Q: The target is PhnG, a subunit of alpha-D-ribose 1-methylphosphonate 5-triphosphate synthase from Gammaproteobacteria: MMPSENLNESNQQARQHWMSVIAKSSSEALIDLSDTYINGHRFETIRAAEVGLTQVRGRMGGTGSQFNLGDMTMTRCVVRSSNGYYGHSYIAGRNKEHATRAAQLDAMLQDQTYQQDLITNIIQPLANHLAEQKKRKADEVAQTKVNFFTLVRGED

The starting design is a 94-residue minibinder: GLYLVDEVQFFFDENGGVFAVLFVFITEDGEIFFALIPLDGDEDFEFELVPENKFSPEQLERLLELMERLQEENDEDILNEIIELFEEVAEENR

Modelled complex:
Amino acid sequence: MMPSENLNESNQQARQHWMSVIAKSSSEALIDLSDTYINGHRFETIRAAEVGLTQVRGRMGGTGSQFNLGDMTMTRCVVRSSNGYYGHSYIAGRNKEHATRAAQLDAMLQDQTYQQDLITNIIQPLANHLAEQKKRKADEVAQTKVNFFTLVRGED
Amino acid sequence: GLYLVDEVQFFFDENGGVFAVLFVFITEDGEIFFALIPLDGDEDFEFELVPENKFSPEQLERLLELMERLQEENDEDILNEIIELFEEVAEENR
């Protein structure tokens, strides 16, 4: 049986939230919090964790030559849970373990059986940590820049 | 140059797959850049890095509106509108 699609805005907003929290968190924190919940579950690899290397291209100032800002990497993974949910990850950097765990968690979080428990015990603690880091960073750069999404959307 | 990932916005298709990702990067100098990465199943990533400070407030508001529409409706025309907005900003700052 195929998992149902997101049928309303709040389901998509919740998934955007946990995917963002997972992607921004350190791999150590993610793995330490999730090991107990992932153990005992099996996942089918749909797209093995692979690092994509790309050159970041940009044009600064509008009249300059194209230039490379340096190499950036992204790691992508897709898994399927035993009861049919597809989990996705797209992680900046080269950390395949992070990408694999992120995809596994995304799959489990879509399952209503596990969703609230994982939000309470994994996502919320990680989000709280990220929010504290973001507050500390904002205090350090208060005279220069603010977070794009917070400034434009009025969100915390 | 170090880059910190400040935000990651995912865009979902009707089956729950991800068809595009927007990264917000902050450089060590505090400059903000956007990278929109279409994920049409290709492993090659091509994206344009656009400084946030080159967007007008109206252009930033439009970007957010288009991002919300894209999440609600998996429509290549909306993704193309976002790409065109990035191109418009780049051209205005030549």
């Amino acid at each position: 049986m195929m998992p149902s699609e997101n049928l309303n805005e709040s389901n998509q907003q919740a998934r955007q939230h946990w995917m963002s929290v997972i992607a921004k968190s350190s791999s150590e924190a993610l793995i330490d919090l999730s090991d107990t919940y992932i153990n005992g579950h099996r996942f089918e690899t749909i797209r093995a964790a692979e690092v994509g290397l790309t050159q970041v291209r940009g044009r600064m100032g509008g009249t300059g030559s194209q230039f490379n800002l340096g190499d950036m990497t992204m790691t992508r993974c897709v898994v399927r849970s035993s009861n049919g949910y597809y989990g996705h990850s797209y992680i900046a950097g080269r950390n395949k373990e992070h990408a694999t765990r992120a995809a596994q968690l995304d799959a489990m979080l879509q399952d209503q059986t596990y969703q609230q428990d994982l939000i309470t015990n994994i996502i919320q603690p990680l989000a709280n940590h990220l929010a504290e880091q973001k507050k500390r960073k904002a205090d350090e750069v208060a005279q220069t820049k603010v977070n794009f999404f917070t400034l434009v959307r009025g969100e915390d | 140059g170090l880059y910190l990932v400040d935000e990651v916005q995912f865009f979902f298709d009707e089956n729950g797959g991800v068809f595009a990702v927007l990264f917000v990067f902050i450089t060590e100098d505090g400059e903000i850049f956007f990278a929109l990465i279409p994920l049409d199943g290709d492993e090659d990533f091509e994206f344009e890095l656009v400084p946030e400070n080159k967007f007008s407030p109206e252009q930033l508001e439009r970007l957010l509106e288009l991002m919300e529409r894209l999440q609600e409706e998996n429509d290549e025309d909306i993704l193309n509108e976002i790409i065109e907005l990035f191109e418009e900003v780049a051209e205005e700052n030549r």

Where do they meet?

A: The binder's strands cover a largely hydrophobic surface that includes target Met19, Val56, Leu69, Met74 and Tyr90. Its first strand also makes polar contacts with target Gln16, Lys24 and Lys134, while its first helix lies against target Phe148. All structures and outcomes here are computed, not measured.

Q: Trial 1 gives the binder tyrosine in place of Phe10, valine in place of Leu22, leucine in place of Phe47 and arginine in place of Glu68. What happens?

A: On the strands, Phe10 touches target Gln16, Met19 and Tyr90, Leu22 grazes target Phe149, and Phe47 covers target Thr54 and Val56. Helical Glu68 pairs with target Arg153. Predicted affinity rises, making this the current lead. Tyr10 keeps the old contacts and adds a hydrogen bond to the backbone of target Tyr90. That may outweigh the contacts weakened or lost at the other positions, though no edit is isolated.

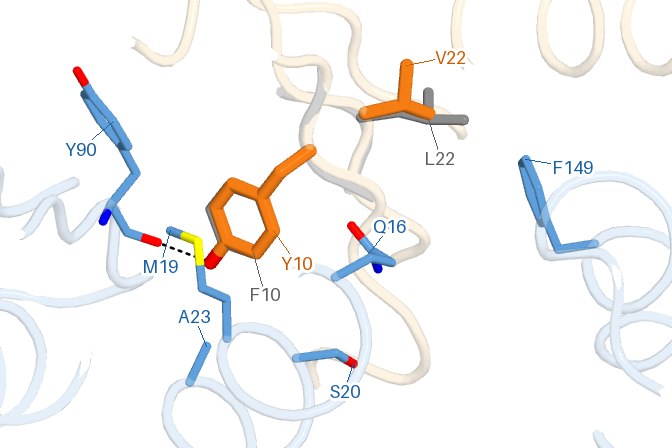
Tyrosine in place of Phe10 and valine in place of Leu22 (old gray, new orange), with target Met19, Tyr90 and Phe149 (blue). Each close-up shows one of several predicted models, with close polar atoms joined by dashes; the text counts only contacts that most of the models share.

Q: Trial 2 puts threonine in place of Phe33, isoleucine in place of Leu47, glycine in place of Leu49 and leucine in place of Pro51.

A: Only Leu49, on strand 4, is well packed, against target Val56 and Leu69. The variant is strongly disfavored by the calculation, with no reliable binding arrangement. Glycine may remove that packing and loosen the strand.

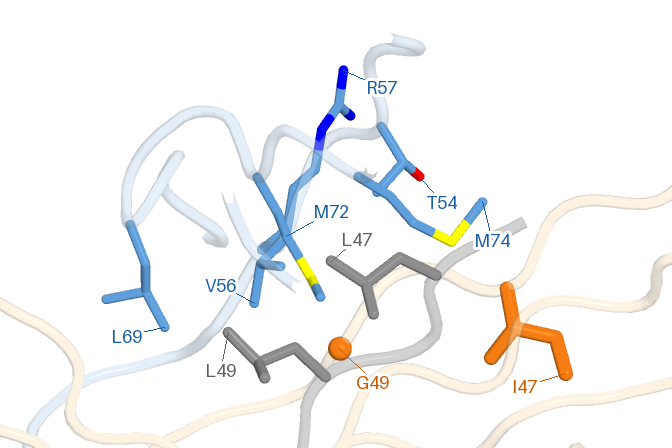
Glycine in place of Leu49 and isoleucine in place of Leu47, with target Thr54, Val56 and Leu69.

Q: What about trial 3: methionine in place of Glu7, proline in place of Val8 and alanine in place of Lys54?

A: Glu7 forms salt bridges with target Lys24 and Lys134, Val8's backbone hydrogen-bonds to target Gln16, and loop residue Lys54 skims target Gly61 and Gly62. Predicted affinity falls sharply, and the binder's placement becomes uncertain. Lost charge pairing could contribute, as could proline distorting strand 1.

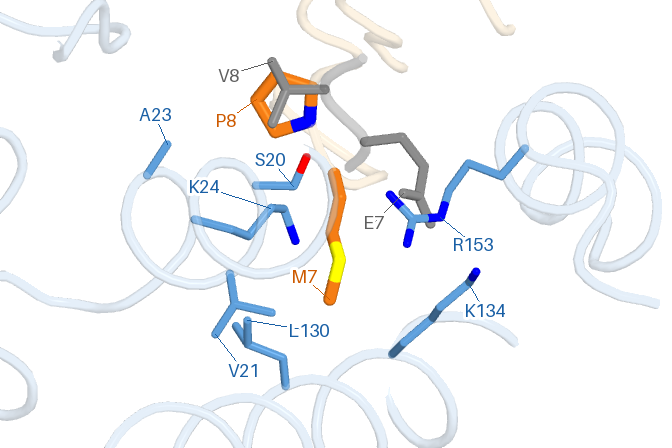
Methionine in place of Glu7 and proline in place of Val8, with target Lys24 and Lys134.

Q: Trial 4 has tyrosine in place of Glu7, alanine in place of Val21, threonine in place of Ile26 and leucine in place of Phe33.

A: Glu7 holds its salt bridges and Val21, on strand 2, meets target Tyr90; the others lack steady contacts. This combination underperforms in silico. The binder shifts, Tyr7 meets target Val152 instead of the lysines, and Ala21 loses contact. Either loss might matter.

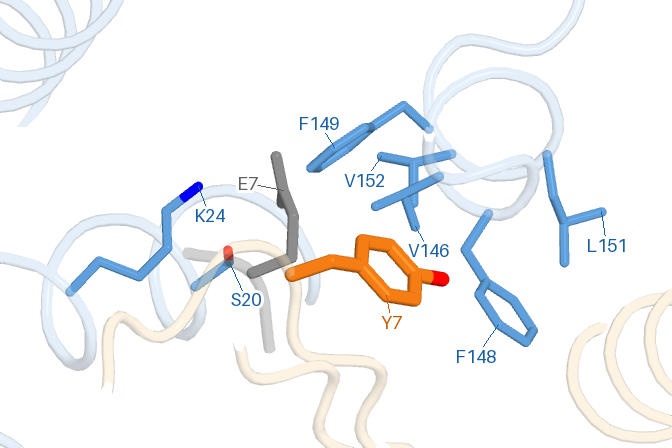
Tyrosine in place of Glu7, with target Lys24 and Val152.

Q: And trial 5, with histidine in place of Leu4, glycine in place of Val5, phenylalanine in place of Tyr10 and leucine in place of Phe12?

A: Along strand 1, Leu4 and Val5 make glancing contacts, Tyr10 bonds to target Tyr90, and Phe12 nestles among target Gln12, Arg15, Gln16 and Met19. The edits are predicted to destabilize the complex severely, leaving no dependable pose. Losing both Tyr10's hydroxyl and Phe12's ring is a plausible cause.

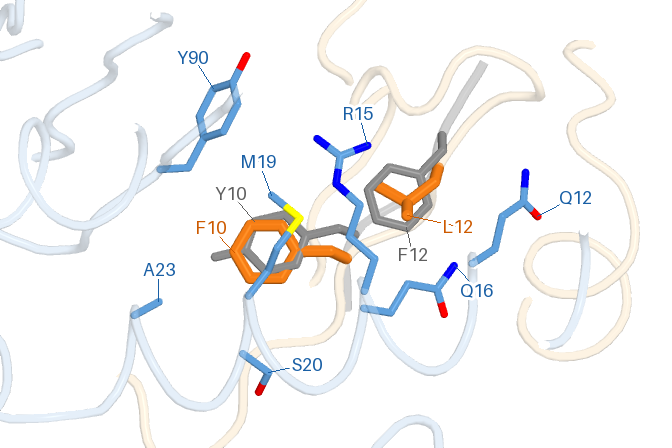
Phenylalanine in place of Tyr10 and leucine in place of Phe12, with target Arg15, Met19 and Tyr90.

Q: Trial 6 brings arginine in place of Asp13, leucine in place of Phe33, glutamate in place of Leu47 and isoleucine in place of Glu52.

A: Loop residue Asp13 brushes target Gln12, and Leu47 brushes target Thr54 and Val56; the others have no steady partner. The calculation strongly disfavors the set and cannot place it reliably. Glutamate may suit the nonpolar surface poorly, but such light contacts explain little.

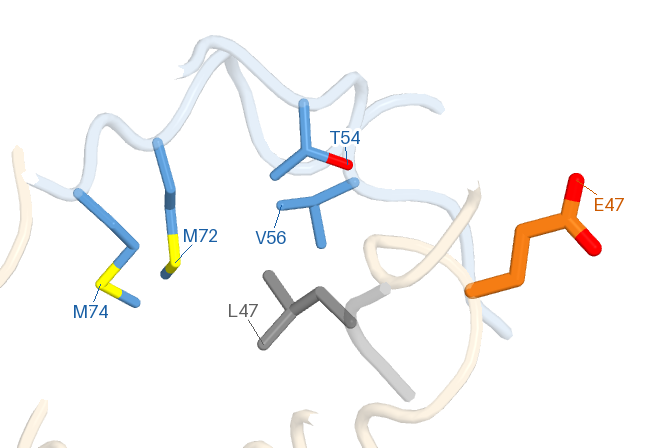
Glutamate in place of Leu47, overlaid on the earlier pose, with target Thr54 and Val56.

Q: How does trial 7 fare, with tyrosine in place of Pro38, methionine in place of Phe45, methionine in place of Leu60 and phenylalanine in place of Leu64?

A: In the current lead only Phe45, on strand 4, has steady contacts, with target Gly52 and Met74. The variant outperforms in silico and is carried forward. Helical Phe64 packs against target Val146, Phe148 and Leu151, and Met45 against target Thr54 and Tyr90, while Tyr38 and Met60 touch only lightly. Binder Glu43 also gains a salt bridge to target Arg47. Broader hydrophobic packing probably helps, though the edits share the credit.

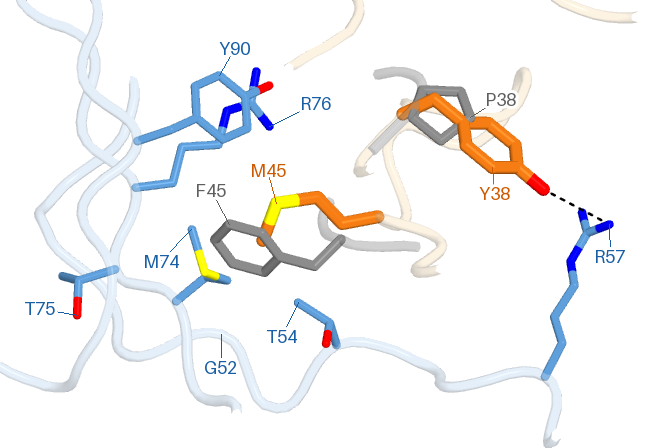
Methionine in place of Phe45 and tyrosine in place of Pro38, with target Thr54, Arg57 and Tyr90.

Q: Trial 8 puts tyrosine in place of Leu4, lysine in place of Gln9 and valine in place of Ile26.

A: Leu4 rests on target Lys137, Gln9 hydrogen-bonds to target Gln16 and touches target Val152, and Ile26 grazes target Ala142 and Thr144. These edits are predicted to stabilize the complex and join the current lead. Tyr4 and Lys9 keep the packing, without that hydrogen bond, and Val26 stays marginal. Elsewhere binder Phe33 reaches target Leu69, but other contacts fade, so the reason is unclear.

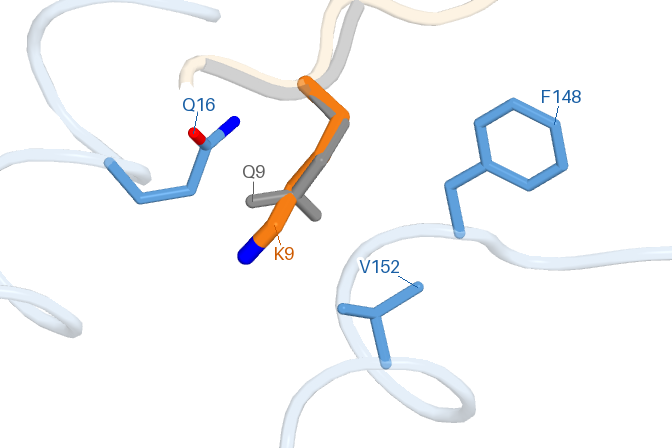
Lysine in place of Gln9, with target Gln16 and Val152.

Q: What of trial 9: tryptophan in place of Phe12, isoleucine in place of Gly30, tyrosine in place of Met45 and tryptophan in place of Arg94?

A: Phe12 contacts target Gln12, Arg15 and Met19, and Met45 contacts target Gly52, Met74 and Tyr90. Gly30 skims target Val141, and Arg94 abuts like-charged target Arg59. Predicted affinity falls steeply, and no trustworthy arrangement emerges. Every replacement is bulkier, suggesting crowding.

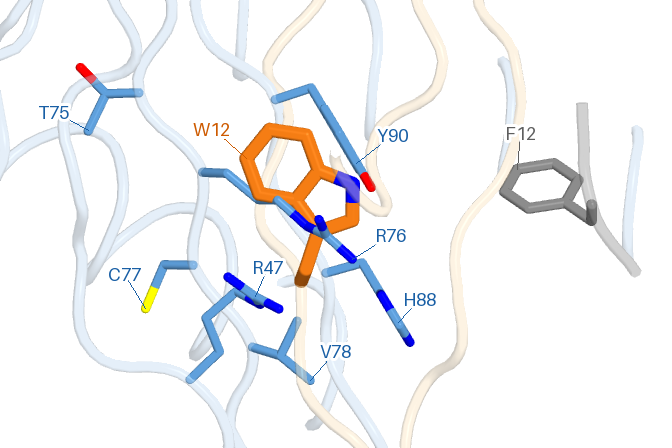
Tryptophan in place of Phe12, overlaid on the earlier pose, with target Arg76, His88 and Tyr90.

Q: Trial 10 has phenylalanine in place of Gly17, leucine in place of Phe34 and alanine in place of Ile37.

A: Gly17, in a loop, grazes target His88. On strand 3, Phe34 meets target Phe148 and Ile37 meets target Met74. The design underperforms badly in silico, its position unresolved. Smaller side chains may weaken both hydrophobic contacts, and the loop may need glycine's flexibility.

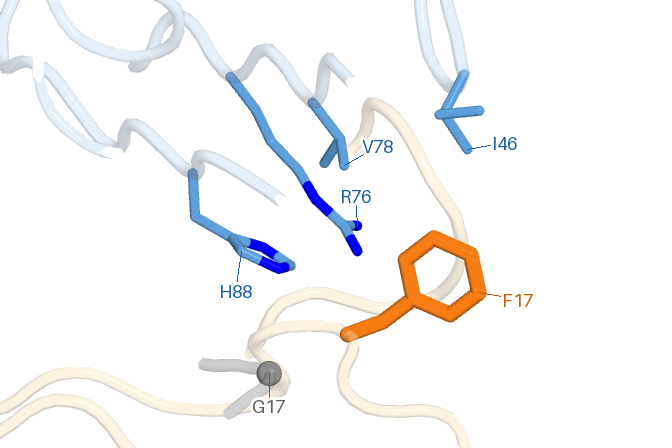
Phenylalanine in place of Gly17, overlaid on the earlier pose, with target Val78 and His88.

Q: And trial 11, with aspartate in place of Glu7, methionine in place of Phe23, phenylalanine in place of Leu49 and glutamine in place of Arg94?

A: Glu7 pairs with the target lysines, Phe23 on strand 2 covers target Met74 and Tyr90, Leu49 meets target Val56 and Leu69, and Arg94 adjoins target Arg59. Predicted affinity is essentially unchanged, so the current lead stays. Met23 keeps its partners, Phe49 moves to target Met72, and Asp7 trades the salt bridges for target Phe149. Gln94 removes a like-charge contact, perhaps offsetting that loss.

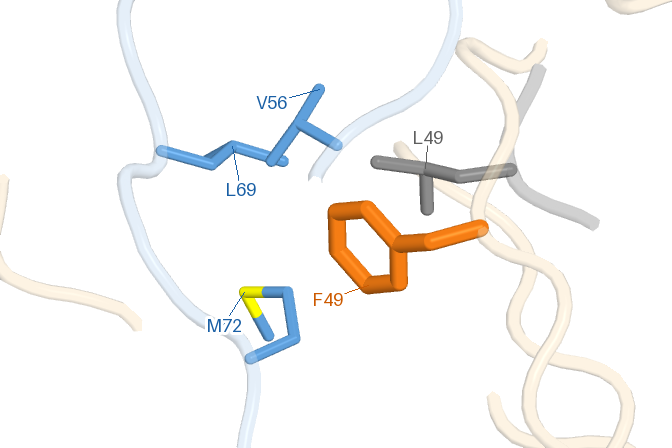
Phenylalanine in place of Leu49, with target Val56, Leu69 and Met72.

Q: Trial 12 brings glutamine in place of Lys9, valine in place of Phe12, phenylalanine in place of Thr27 and serine in place of Arg68.

A: Lys9 touches target Gln16 and Val152, Phe12 lies against the target helix around Arg15, Thr27 meets target Phe67, and Arg68 is peripheral. The set is heavily disfavored by the calculation, without a credible pose. Earlier leads tolerate Gln9, so shrinking Phe12 or enlarging Thr27 seems likelier to blame.

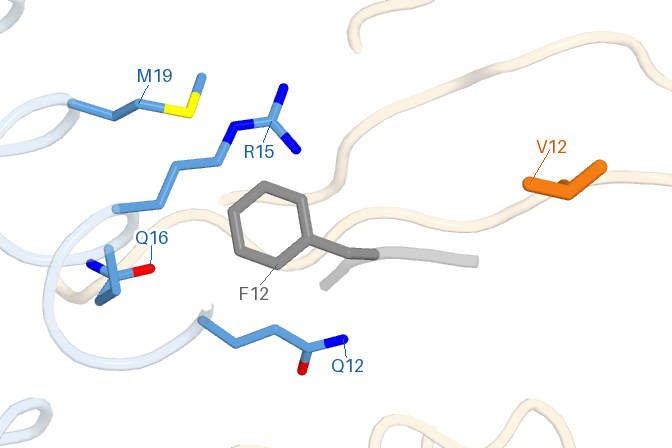
Valine in place of Phe12, overlaid on the earlier pose, with target Gln12, Arg15 and Met19.

Q: What about trial 13: lysine in place of Gly17, leucine in place of Phe23, aspartate in place of Glu31 and glutamate in place of Phe33?

A: Gly17 brushes target His88, Phe23 covers target Met74 and Tyr90, and Phe33 covers target Phe67 and Leu69. Glu31 has no steady partner. Predicted affinity falls a long way. The binder shifts, and although Lys17 reaches target His88, binder Leu23 and Val18 lose target Tyr90, and Glu33 makes little contact. Stripping aromatic rings from hydrophobic patches probably contributes.

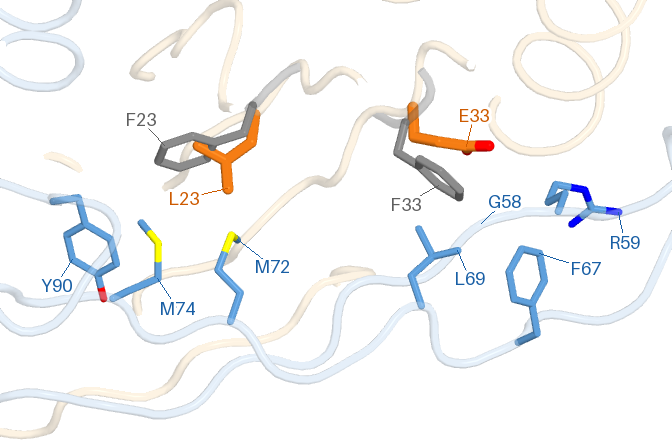
Leucine in place of Phe23 and glutamate in place of Phe33, with target Phe67, Leu69, Met74 and Tyr90.

Q: Trial 14 puts histidine in place of Lys9, valine in place of Glu43, arginine in place of Leu47 and serine in place of Leu49.

A: Lys9 touches target Gln16 and Val152, Glu43 pairs with target Arg47, and the leucines span target Thr54, Val56, Leu69 and Met72. The edits are predicted to destabilize the complex greatly. The binder moves, His9 retains only target Gln16, and the salt bridge disappears. Arg47 and Ser49 of the binder merely skim the surface, presumably too polar for it.

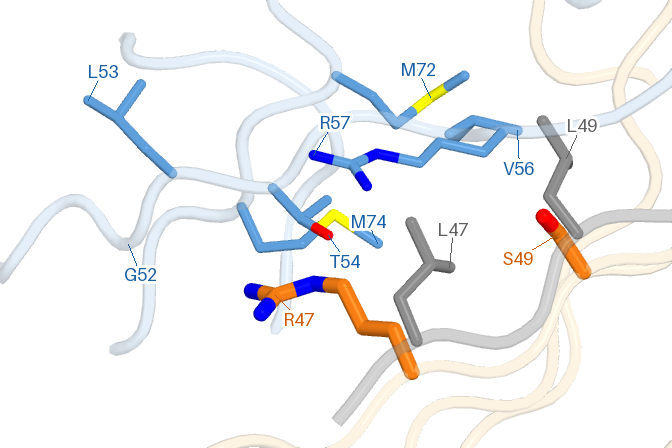
Serine in place of Leu49 and arginine in place of Leu47, with target Thr54, Val56 and Met72.

Q: Trial 15 has asparagine in place of Gly17, leucine in place of Phe33, glutamine in place of Phe64 and glutamate in place of Gln71.

A: Phe33 rests on target Phe67 and Leu69, and Phe64 on target Phe148 and Leu151; the others touch lightly. The variant underperforms in silico. Asn17 gains a hydrogen bond to target His88, but Leu33 and Gln64 keep only glancing contacts. The lost aromatic packing likely outweighs the gain.

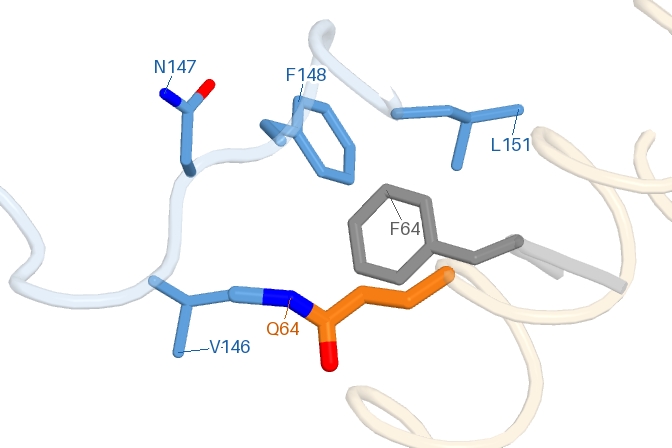
Glutamine in place of Phe64, with target Phe148 and Leu151.

Q: Which design is best overall?

A: The one carrying the edits of trials 1, 7 and 8, which far outperforms the start in silico: GLYYVDEVKYFFDENGGVFAVVFVFVTEDGEIFFALIYLDGDEDMELELVPENKFSPEQMERLFELMRRLQEENDEDILNEIIELFEEVAEENR

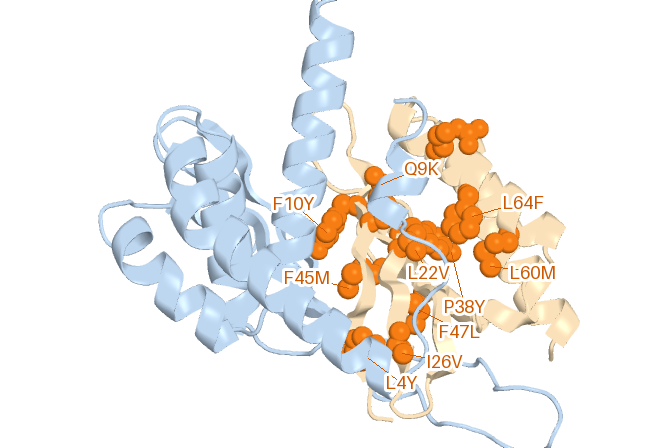
The final complex, target pale blue and binder pale orange, with side chains that differ from the start as orange spheres.

Q: What does this target want from a binder?

A: Since edits come in groups, individual preferences are inferred. The predictions favor aromatic anchors: Tyr10 bonded to target Tyr90, Phe12 against target Arg15 and Met19, Phe33 on target Phe67 and Leu69, and Phe34 and Phe64 on target Phe148. They also favor hydrophobic side chains at binder positions 23, 37, 45, 47 and 49, across the surface around target Met74 and Val56. Glutamates at binder positions 7 and 43 suit nearby positive charges, though Glu7 is replaceable in one combination. The calculations argue against resizing Phe12, introducing proline or glycine into contacting strands, and putting polar or charged side chains at binder positions 33, 47, 49 or 64.